# Redesigning a nanobody against a DUF7674 domain-containing protein

The target was a DUF7674 domain-containing protein from Siphonobacter, in this sequence: MEIRNADVVPLVRTRVPEAQGDLARISPELGPCKVMALLSELTHRFADHHDFIAVKHCFVAADELLADGSHQIRNAVCANYVYSLASLLDRHDESAEVLIHLMPLQLRSEYIRQISNSLP

The binder was a nanobody, starting from this sequence: QVQLQESGGGLVQAGGSLRLSCAKSGRIPNQVLDGWFRQAPGKEREFVAAILVTGDGTNYADSVKGRFTILRDKGMNTAYLQMNSLEPEDTAVYYCAAIARKPGGSGYEAFWGQGTQVTVSS

A model of the two together, with the target as the first chain:
Amino acid sequence: MEIRNADVVPLVRTRVPEAQGDLARISPELGPCKVMALLSELTHRFADHHDFIAVKHCFVAADELLADGSHQIRNAVCANYVYSLASLLDRHDESAEVLIHLMPLQLRSEYIRQISNSLP
Amino acid sequence: QVQLQESGGGLVQAGGSLRLSCAKSGRIPNQVLDGWFRQAPGKEREFVAAILVTGDGTNYADSVKGRFTILRDKGMNTAYLQMNSLEPEDTAVYYCAAIARKPGGSGYEAFWGQGTQVTVSS
């Protein structure tokens, strides 16, 4: 049961009720890359406000898209969402272990993979 | 200045096992991963395995999955690479790395060991 581009915005809306206002203004046809960039911005904002429940919801949405998304969707998650997690963890260094623990399996695995491959 | 030192390399017959260790002289701020890399003569350095310093996540190169296991001893601040079912193609210099977040969110940096030779004979 593969998630398609048209399903991405509805899925994120369902998983992240805390962002209802931000997500209501988004066209359902917005491309996966832009949706993932927005999800990254939302995750940073929730972490800044110490709303780790909302952060978890964002992580779950990204994880589901990695697990069940089309190739295009999975690439969008990797490039626009997972790539930004380094700055999230740096800004919240004292909570970094907790934030890593909140990541579901697919998201966490991609995070480790990207670090492993980013070395000079 | 933290130094990393590998040990446990050597000559082993195909099908055999080795366990590499990576000792660090001190703590590395903002470390997220311990990793193992290898470089065969004439080839680029390649990723082998990594483990989160929290212990709750690993990643392996496809070529070593099921044969190699990365482990971490939190008390000793030491990473290990258990290598089973060794093949001649595993022959390389093995490097450990401690991988840390750069301050200011600008990426990652690695602190490398000197390398230990692993030679697998047929």

The structures and binding effects described here were all computed, not measured, and could be wrong. Residues are numbered sequentially along each chain.

## 1. L52Y + D56T + N59M

Once the L52Y + D56T + N59M variant was considered, binding was expected to decrease greatly relative to the parent, which here was the starting design. All three replacements sat in CDR2. In the parent, L52 packed against the target's R108 and I112, and N59 against I112 and R113. D56 hydrogen-bonded to target H101 and R108 and formed a salt bridge with R108. The model gave no placement it trusted for the new side chains, so their contacts can't be read. Losing the charge of D56 may have contributed, since threonine cannot pair with an arginine. The parent stayed.

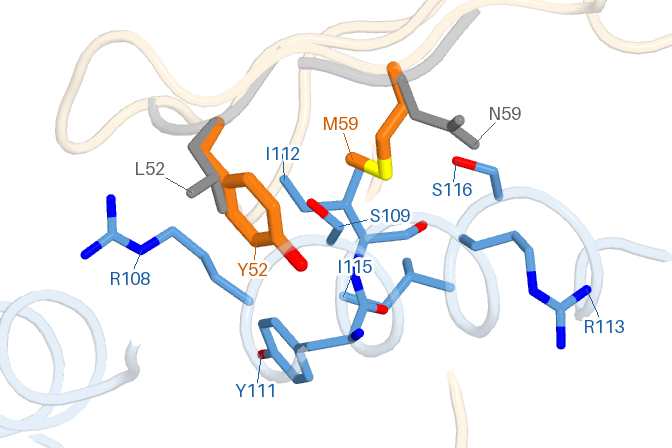
L52Y and N59M laid onto the earlier pose, near target R108, S109, Y111, I112, R113, I115 and S116; old side chains are gray, new ones orange and target residues blue. Only one of the repeated predictions is pictured each time, with dashes for its possible hydrogen bonds; the text follows the consensus of the predictions, so the two can differ.

## 2. L52P + Y108F

With L52P + Y108F introduced into the binder, binding to the target was predicted to weaken by a large margin. L52 was the CDR2 leucine on target R108 and I112. Y108, in CDR3, packed on target A86 and I115 and hydrogen-bonded to Y111. Phenylalanine keeps the ring but has no hydroxyl, so that hydrogen bond could not survive; proline is smaller and more rigid than leucine. Again the model offered no reliable pose, and the two effects can't be separated. The parent was unchanged.

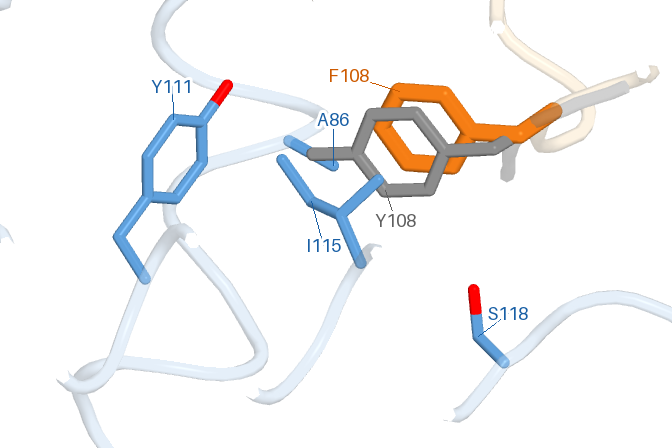
Y108F laid onto the earlier pose, near target A86, Y111, I115 and S118.

## 3. L52A + G104D + Y108P

For the mutation L52A + G104D + Y108P, the binding call was a prediction of much weaker binding than the parent's. In CDR2, A52 kept its packing on target I112 but lost R108. In CDR3, P108 gave up A86, I115 and the hydrogen bond to Y111, and packed on L119 instead. D104, where glycine had made no steady contact, only grazed target D90. Two acidic residues side by side should repel, which may have hurt. Elsewhere, V32 gained packing on I100, while D56 lost its hydrogen bond to H101, and N59 and A110 lost their packing. The parent stayed.

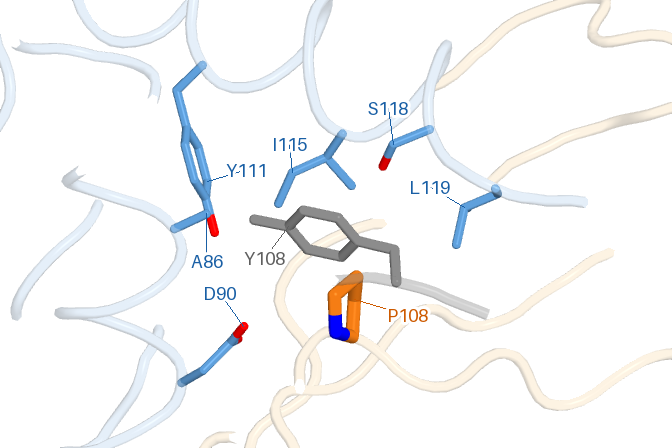
Y108P, near target A86, D90, Y111, I115, S118 and L119.

## 4. I28V + T54I + A110G

The predicted change in binding for I28V + T54I + A110G was an increase over the parent. V28, in CDR1, touched nothing steadily, as I28 had before it. In CDR2, T54 had no steady partner, whereas I54 packed on target E97. In CDR3, G110 kept only a light touch on L119, where A110 had packed. V32 gained packing on I115, but D56 lost its hydrogen bond to H101 and its salt bridge with R108. The larger, greasier I54 may have helped by covering more surface, though the three were never tested apart. All three replacements were carried forward in the new parent.

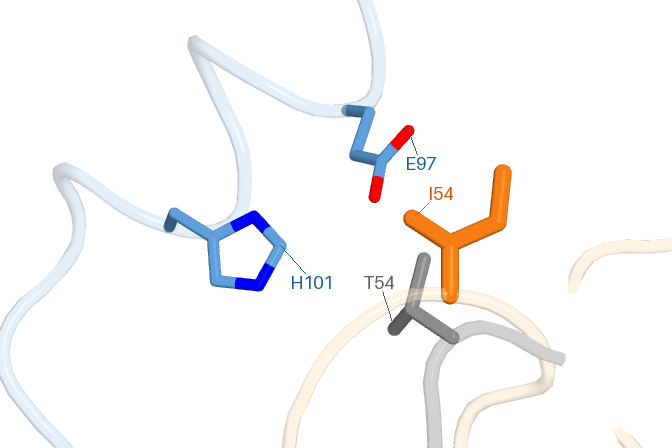
T54I, near target E97 and H101.

## 5. N59Y + R101H + E109S

As long as N59Y + R101H + E109S was included, the binder was predicted to underperform the parent. N59 had packed on target I112 and R113 and hydrogen-bonded to S109; Y59 kept the packing but not the hydrogen bond. In CDR3, R101 had held a salt bridge with target D93, while H101 packed on A86 instead. S109 brushed L119 much as E109 had. Histidine is mostly uncharged at neutral pH, so the lost charge pairing is a plausible reason. New packing by I54 on A96 and I99 on I115 did not offset the fall. The parent stayed.

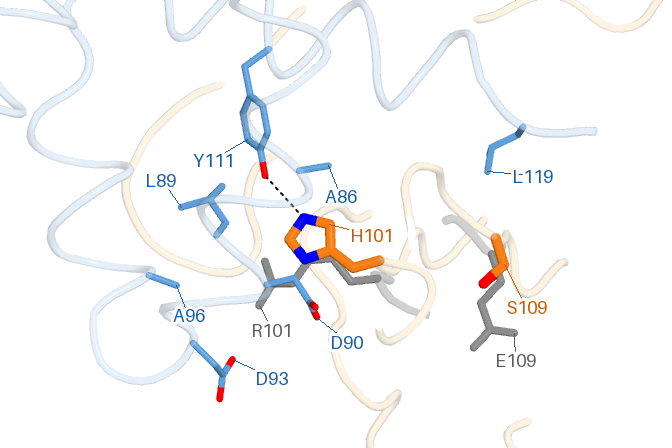
R101H and E109S, near target A86, L89, D90, D93, A96, Y111 and L119.

## 6. G55S + G110T

For G55S + G110T, the model expected binding to fall a long way. Both replacements added a side chain where glycine had none. S55, in CDR2, lightly touched target I100, H101 and R108, where G55 had reached only H101. T110, in CDR3, grazed L119 and P120. Meanwhile, the hydrogen bond from D56's backbone to R108 disappeared, as did Y108's packing on A86. The added bulk may have disturbed these neighbors, but the contacts don't account for so large a drop. The parent was kept.

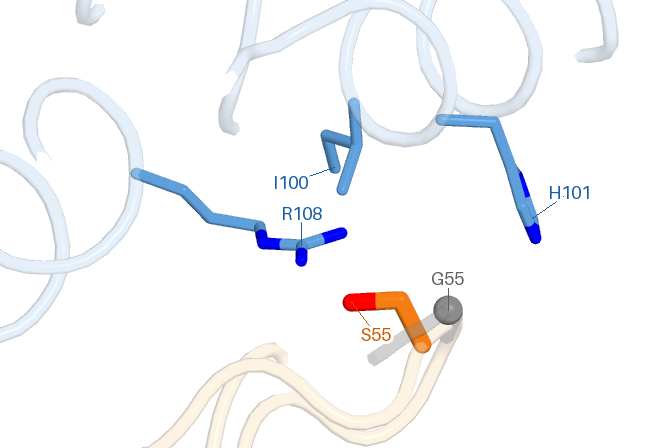
G55S, near target I100, H101 and R108.

## 7. R101H + G105Y + G110V

Once R101H + G105Y + G110V was considered, binding was expected to decrease relative to the parent. All three sat in CDR3. H101 packed on target A86 and L89 and hydrogen-bonded to Y111, but the salt bridge with D93 was gone. Y105 touched D90 no more firmly than glycine had. V110 packed on L119, and G104's backbone gained a hydrogen bond to D90. Against that, V32 and W112 lost packing, and R45 lost its hydrogen bond to P120's backbone. As before, the missing charge pair at 101 is a reasonable suspect, not a proven one. The parent stayed.

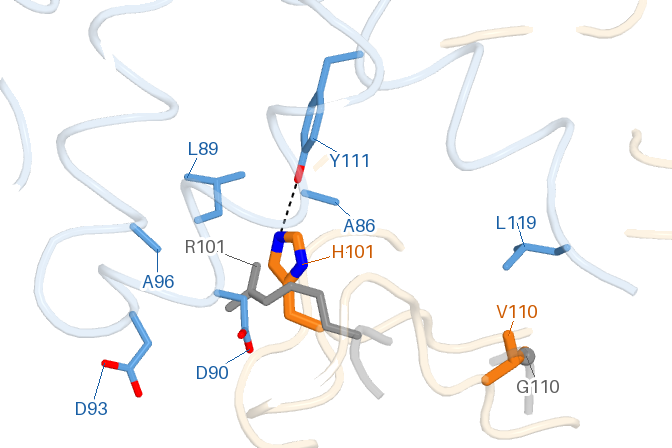
R101H and G110V, near target A86, L89, D90, D93, A96, Y111 and L119.

## 8. N30R + L33A

With N30R + L33A in the binder, binding to the target was predicted to improve. Both positions are in CDR1. N30 had grazed target D93, and R30 grazed H92. L33 had packed on I112 and I115, while A33 only brushed I115. Around them, N59 gained a hydrogen bond to S116, I99 packed on I115 and Y108 packed on S118. L52's packing on R108 and the hydrogen bond from D56's backbone to R108 were lost. The smaller alanine may have made room for the neighbors to settle, though the pair was not split. Both replacements were carried into the new parent.

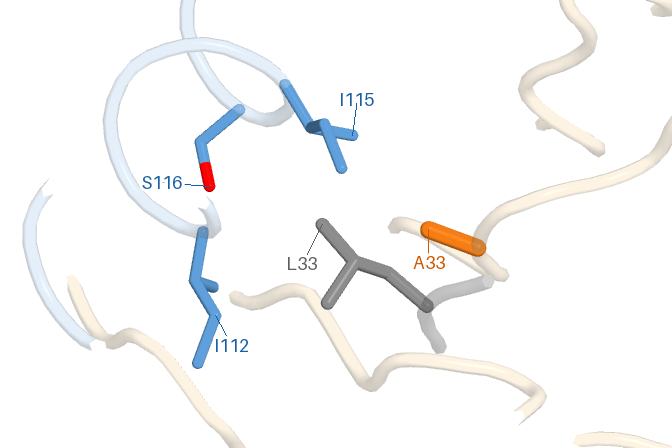
L33A, near target I112, I115 and S116.

## 9. G57E + P103R + G105T

For the mutation G57E + P103R + G105T, the binding call was a predicted improvement on the parent. G57, in CDR2, had only grazed target I112; E57 packed on R108, S109 and I112 and hydrogen-bonded to S109. In CDR3, P103 had no steady partner, while R103 formed salt bridges with D90 and D93. T105 lightly touched A86, S87 and D90. A50, L52 and I54 also gained packing, on I112, R108 and H101 respectively, although R101 lost a salt bridge with D90. A positive side chain facing two aspartates is a likely contributor, but the three arrived together. All three were kept in the new parent.

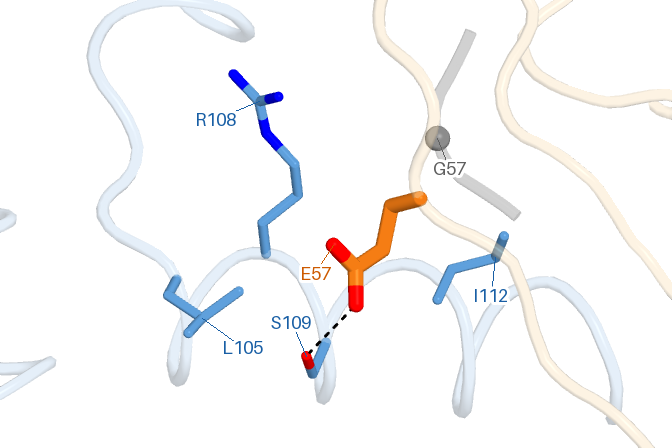
G57E, near target L105, R108, S109 and I112.

## 10. T105S + S106F

The predicted change in binding for T105S + S106F was a decrease. Both lie in CDR3. T105 had lightly touched target A86, S87 and D90, and S105 held no steady contact. S106 had grazed Y83, A86 and S87, while F106 packed on Y83. Elsewhere, the packing of A50 on I112, L52 on R108 and I54 on H101 was lost. The bulky ring may have gained its one contact at the expense of the wider fit. The parent stayed.

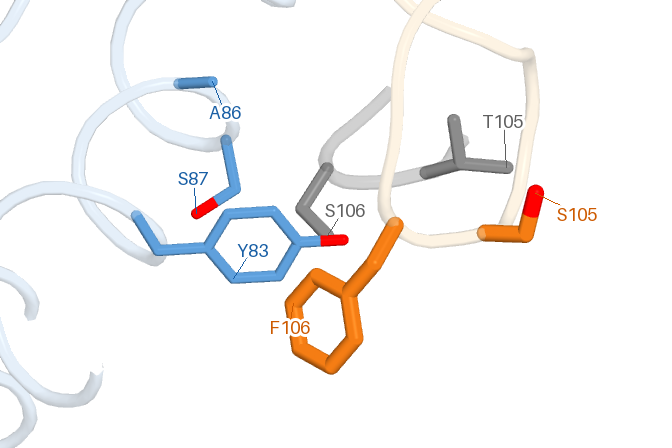
S106F and T105S, near target Y83, A86 and S87.

## 11. R101K + R103P

As long as R101K + R103P was included, the binder was predicted to underperform the parent. R101 had packed on target A86, L89 and D90 with a salt bridge to D93; K101 packed on D90 alone. P103 dropped the salt bridges R103 had made with D90 and D93. G104's backbone lost its hydrogen bond to D90, and L52 and I54 lost packing on R108 and H101. Proline carries no charge, so it could not replace the arginine's pairing with these acids. The parent was unchanged.

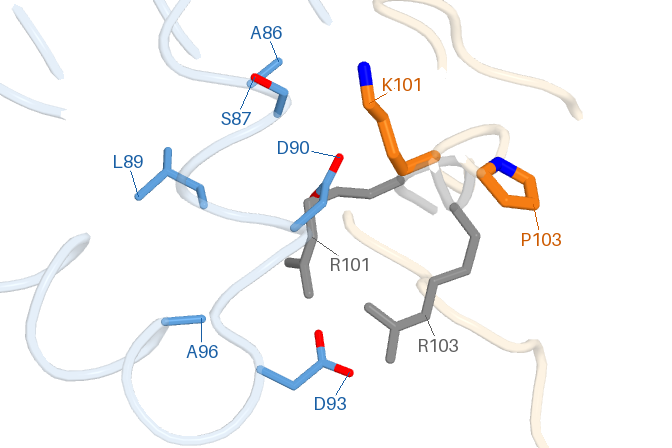
R101K and R103P, near target A86, S87, L89, D90, D93 and A96.

## 12. G55A + E57Y + G110R

For G55A + E57Y + G110R, the model expected binding to fall sharply. In CDR2, A55 brushed target I100 where G55 had brushed R108. Y57 packed on I100, H101 and R108 and hydrogen-bonded to H101, but E57's contacts with S109 and I112 were lost. In CDR3, R110 packed on N117 and hydrogen-bonded to S116's backbone. The whole pose shifted: L52 moved from R108 to I100, and A50 and F37 lost their packing. New contacts, then, did not mean better predicted binding; tyrosine also lacks the negative charge that suited R108. The parent stayed.

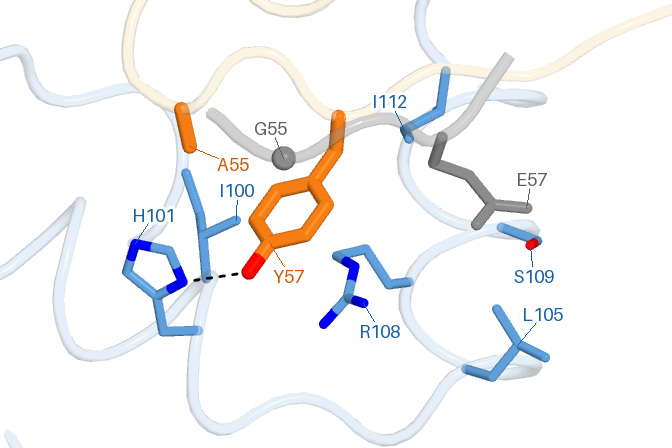
E57Y and G55A, near target I100, H101, L105, R108, S109 and I112.

## 13. R30S + I54T + N59Y

Once R30S + I54T + N59Y was considered, binding was expected to decrease greatly relative to the parent. S30 grazed target H92, where R30 had grazed D90 and D93. T54 packed on A96, E97 and I100, losing H101. Y59 packed on S109, I112 and R113 but lost N59's hydrogen bond to S116. The pose shifted here too, costing L52 its packing on R108 and E57 its hydrogen bond to S109. Threonine is smaller and more polar than isoleucine, which may have suited this surface less. The parent stayed.

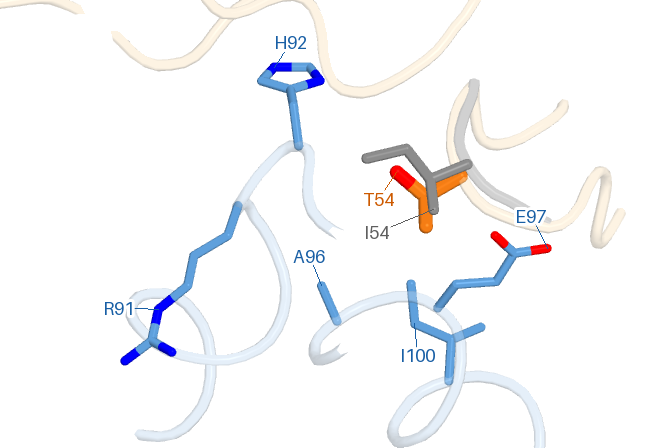
I54T, with the old binder laid onto the new pose, near target R91, H92, A96, E97 and I100.

## 14. N59L + R101S + E109F

With N59L + R101S + E109F in the binder, binding to the target was predicted to weaken by a large margin. L59 packed on target S109, I112 and R113 but could not keep the hydrogen bond to S116. S101 retained only packing on D90, without the salt bridge to D93. F109 brushed L119, just as E109 had. The pose moved, and A50, L52 and I54 lost their packing on I112, R108 and H101. Serine is short and uncharged, a poor substitute for arginine beside acids. The parent stayed.

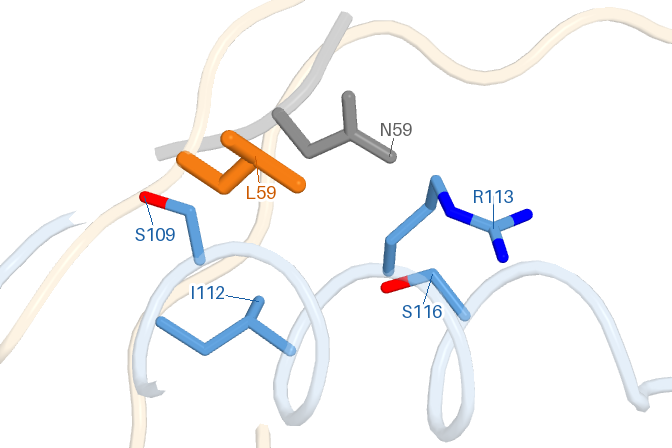
N59L, near target S109, I112, R113 and S116.

## 15. E57G + R101K + S106N

For the mutation E57G + R101K + S106N, the binding call was a predicted weakening relative to the parent. G57 only grazed target I112, losing E57's packing on R108 and S109 and its hydrogen bond to S109. K101 kept the salt bridge with D93 and hydrogen-bonded to L89's backbone, but no longer packed on A86. N106 packed on Y83 and hydrogen-bonded to S87, including its backbone. I54 lost its packing on H101. With charge retained at 101, the missing glutamate side chain is a plausible cause, though not an isolated one. The parent stayed.

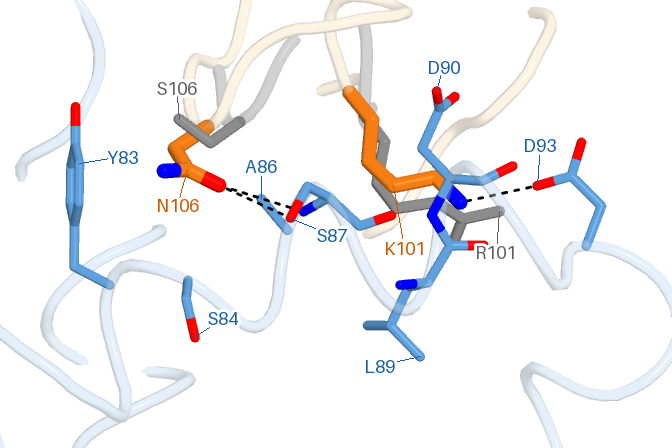
R101K and S106N, near target Y83, S84, A86, S87, L89, D90 and D93.

## 16. I51L + L52F

The predicted change in binding for I51L + L52F was a large decrease. In CDR2, I51 had lightly touched target I112, and L51 held no steady contact. L52 had packed on R108, Y111 and I112; F52 packed on I112 and I115 instead. The flat, bulkier ring may fit this spot less well than leucine, but the contacts alone don't explain the size of the drop. The parent stayed.

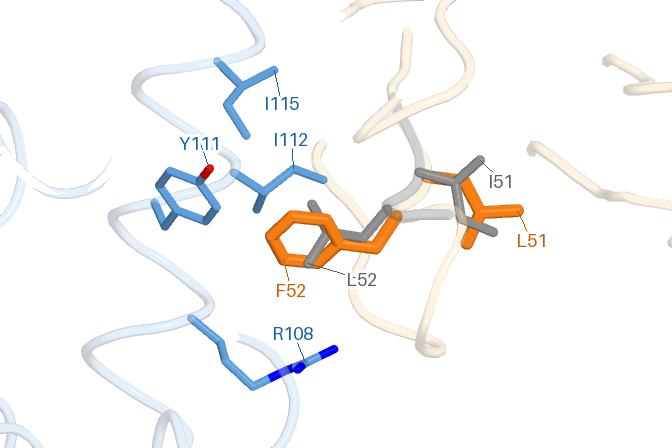
L52F and I51L, near target R108, Y111, I112 and I115.

## The final design

The best design overall was the one from section 9, predicted to bind far better than the start. It carried I28V, N30R, L33A, T54I, G57E, P103R, G105T and A110G: QVQLQESGGGLVQAGGSLRLSCAKSGRVPRQVADGWFRQAPGKEREFVAAILVIGDETNYADSVKGRFTILRDKGMNTAYLQMNSLEPEDTAVYYCAAIARKRGTSGYEGFWGQGTQVTVSS

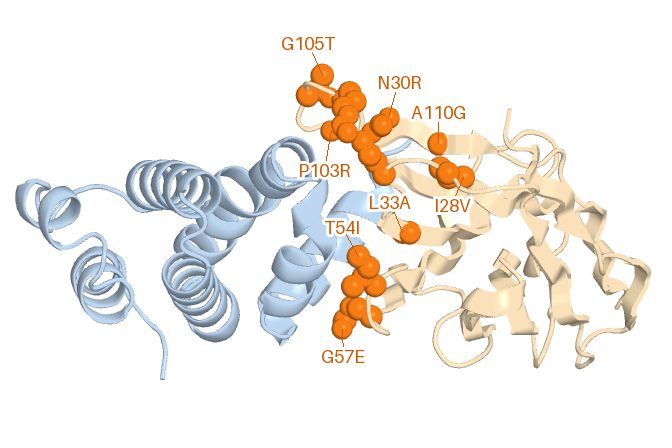
The whole final complex, with the target pale blue, the binder pale orange and the side chains that differ from the start shown as orange spheres.

## What this target wants from a binder

The predictions favor a positively charged patch in CDR3 facing target D90 and D93. Arginine at 101 and 103 fits best so far. Every design that replaced R101 was predicted to be weaker, even with a lysine that kept the salt bridge, though other changes always came along.

In CDR2, they favor leucine at 52, against target R108 and I112. Tyrosine, proline, alanine and phenylalanine all appeared in designs predicted to be much weaker. They also favor isoleucine at 54, against E97, I100 and H101, and glutamate at 57, near R108 and S109. Asparagine at 59 combines packing with a hydrogen bond; methionine, tyrosine and leucine each appeared only in weaker designs.

Y108 is worth keeping for its packing on A86 and I115. Small residues look safest at 33, 55 and 110: alanine at the first and glycine at the other two. Larger side chains at 55 and 110 came only with predicted losses.

The predictions advise against swapping charge for neutral side chains beside the target's acids, and against judging a replacement by its own new contacts, since several gained some while the rest of the interface loosened. Most changes were tested in groups, so these preferences are leads for single-replacement tests, not settled rules.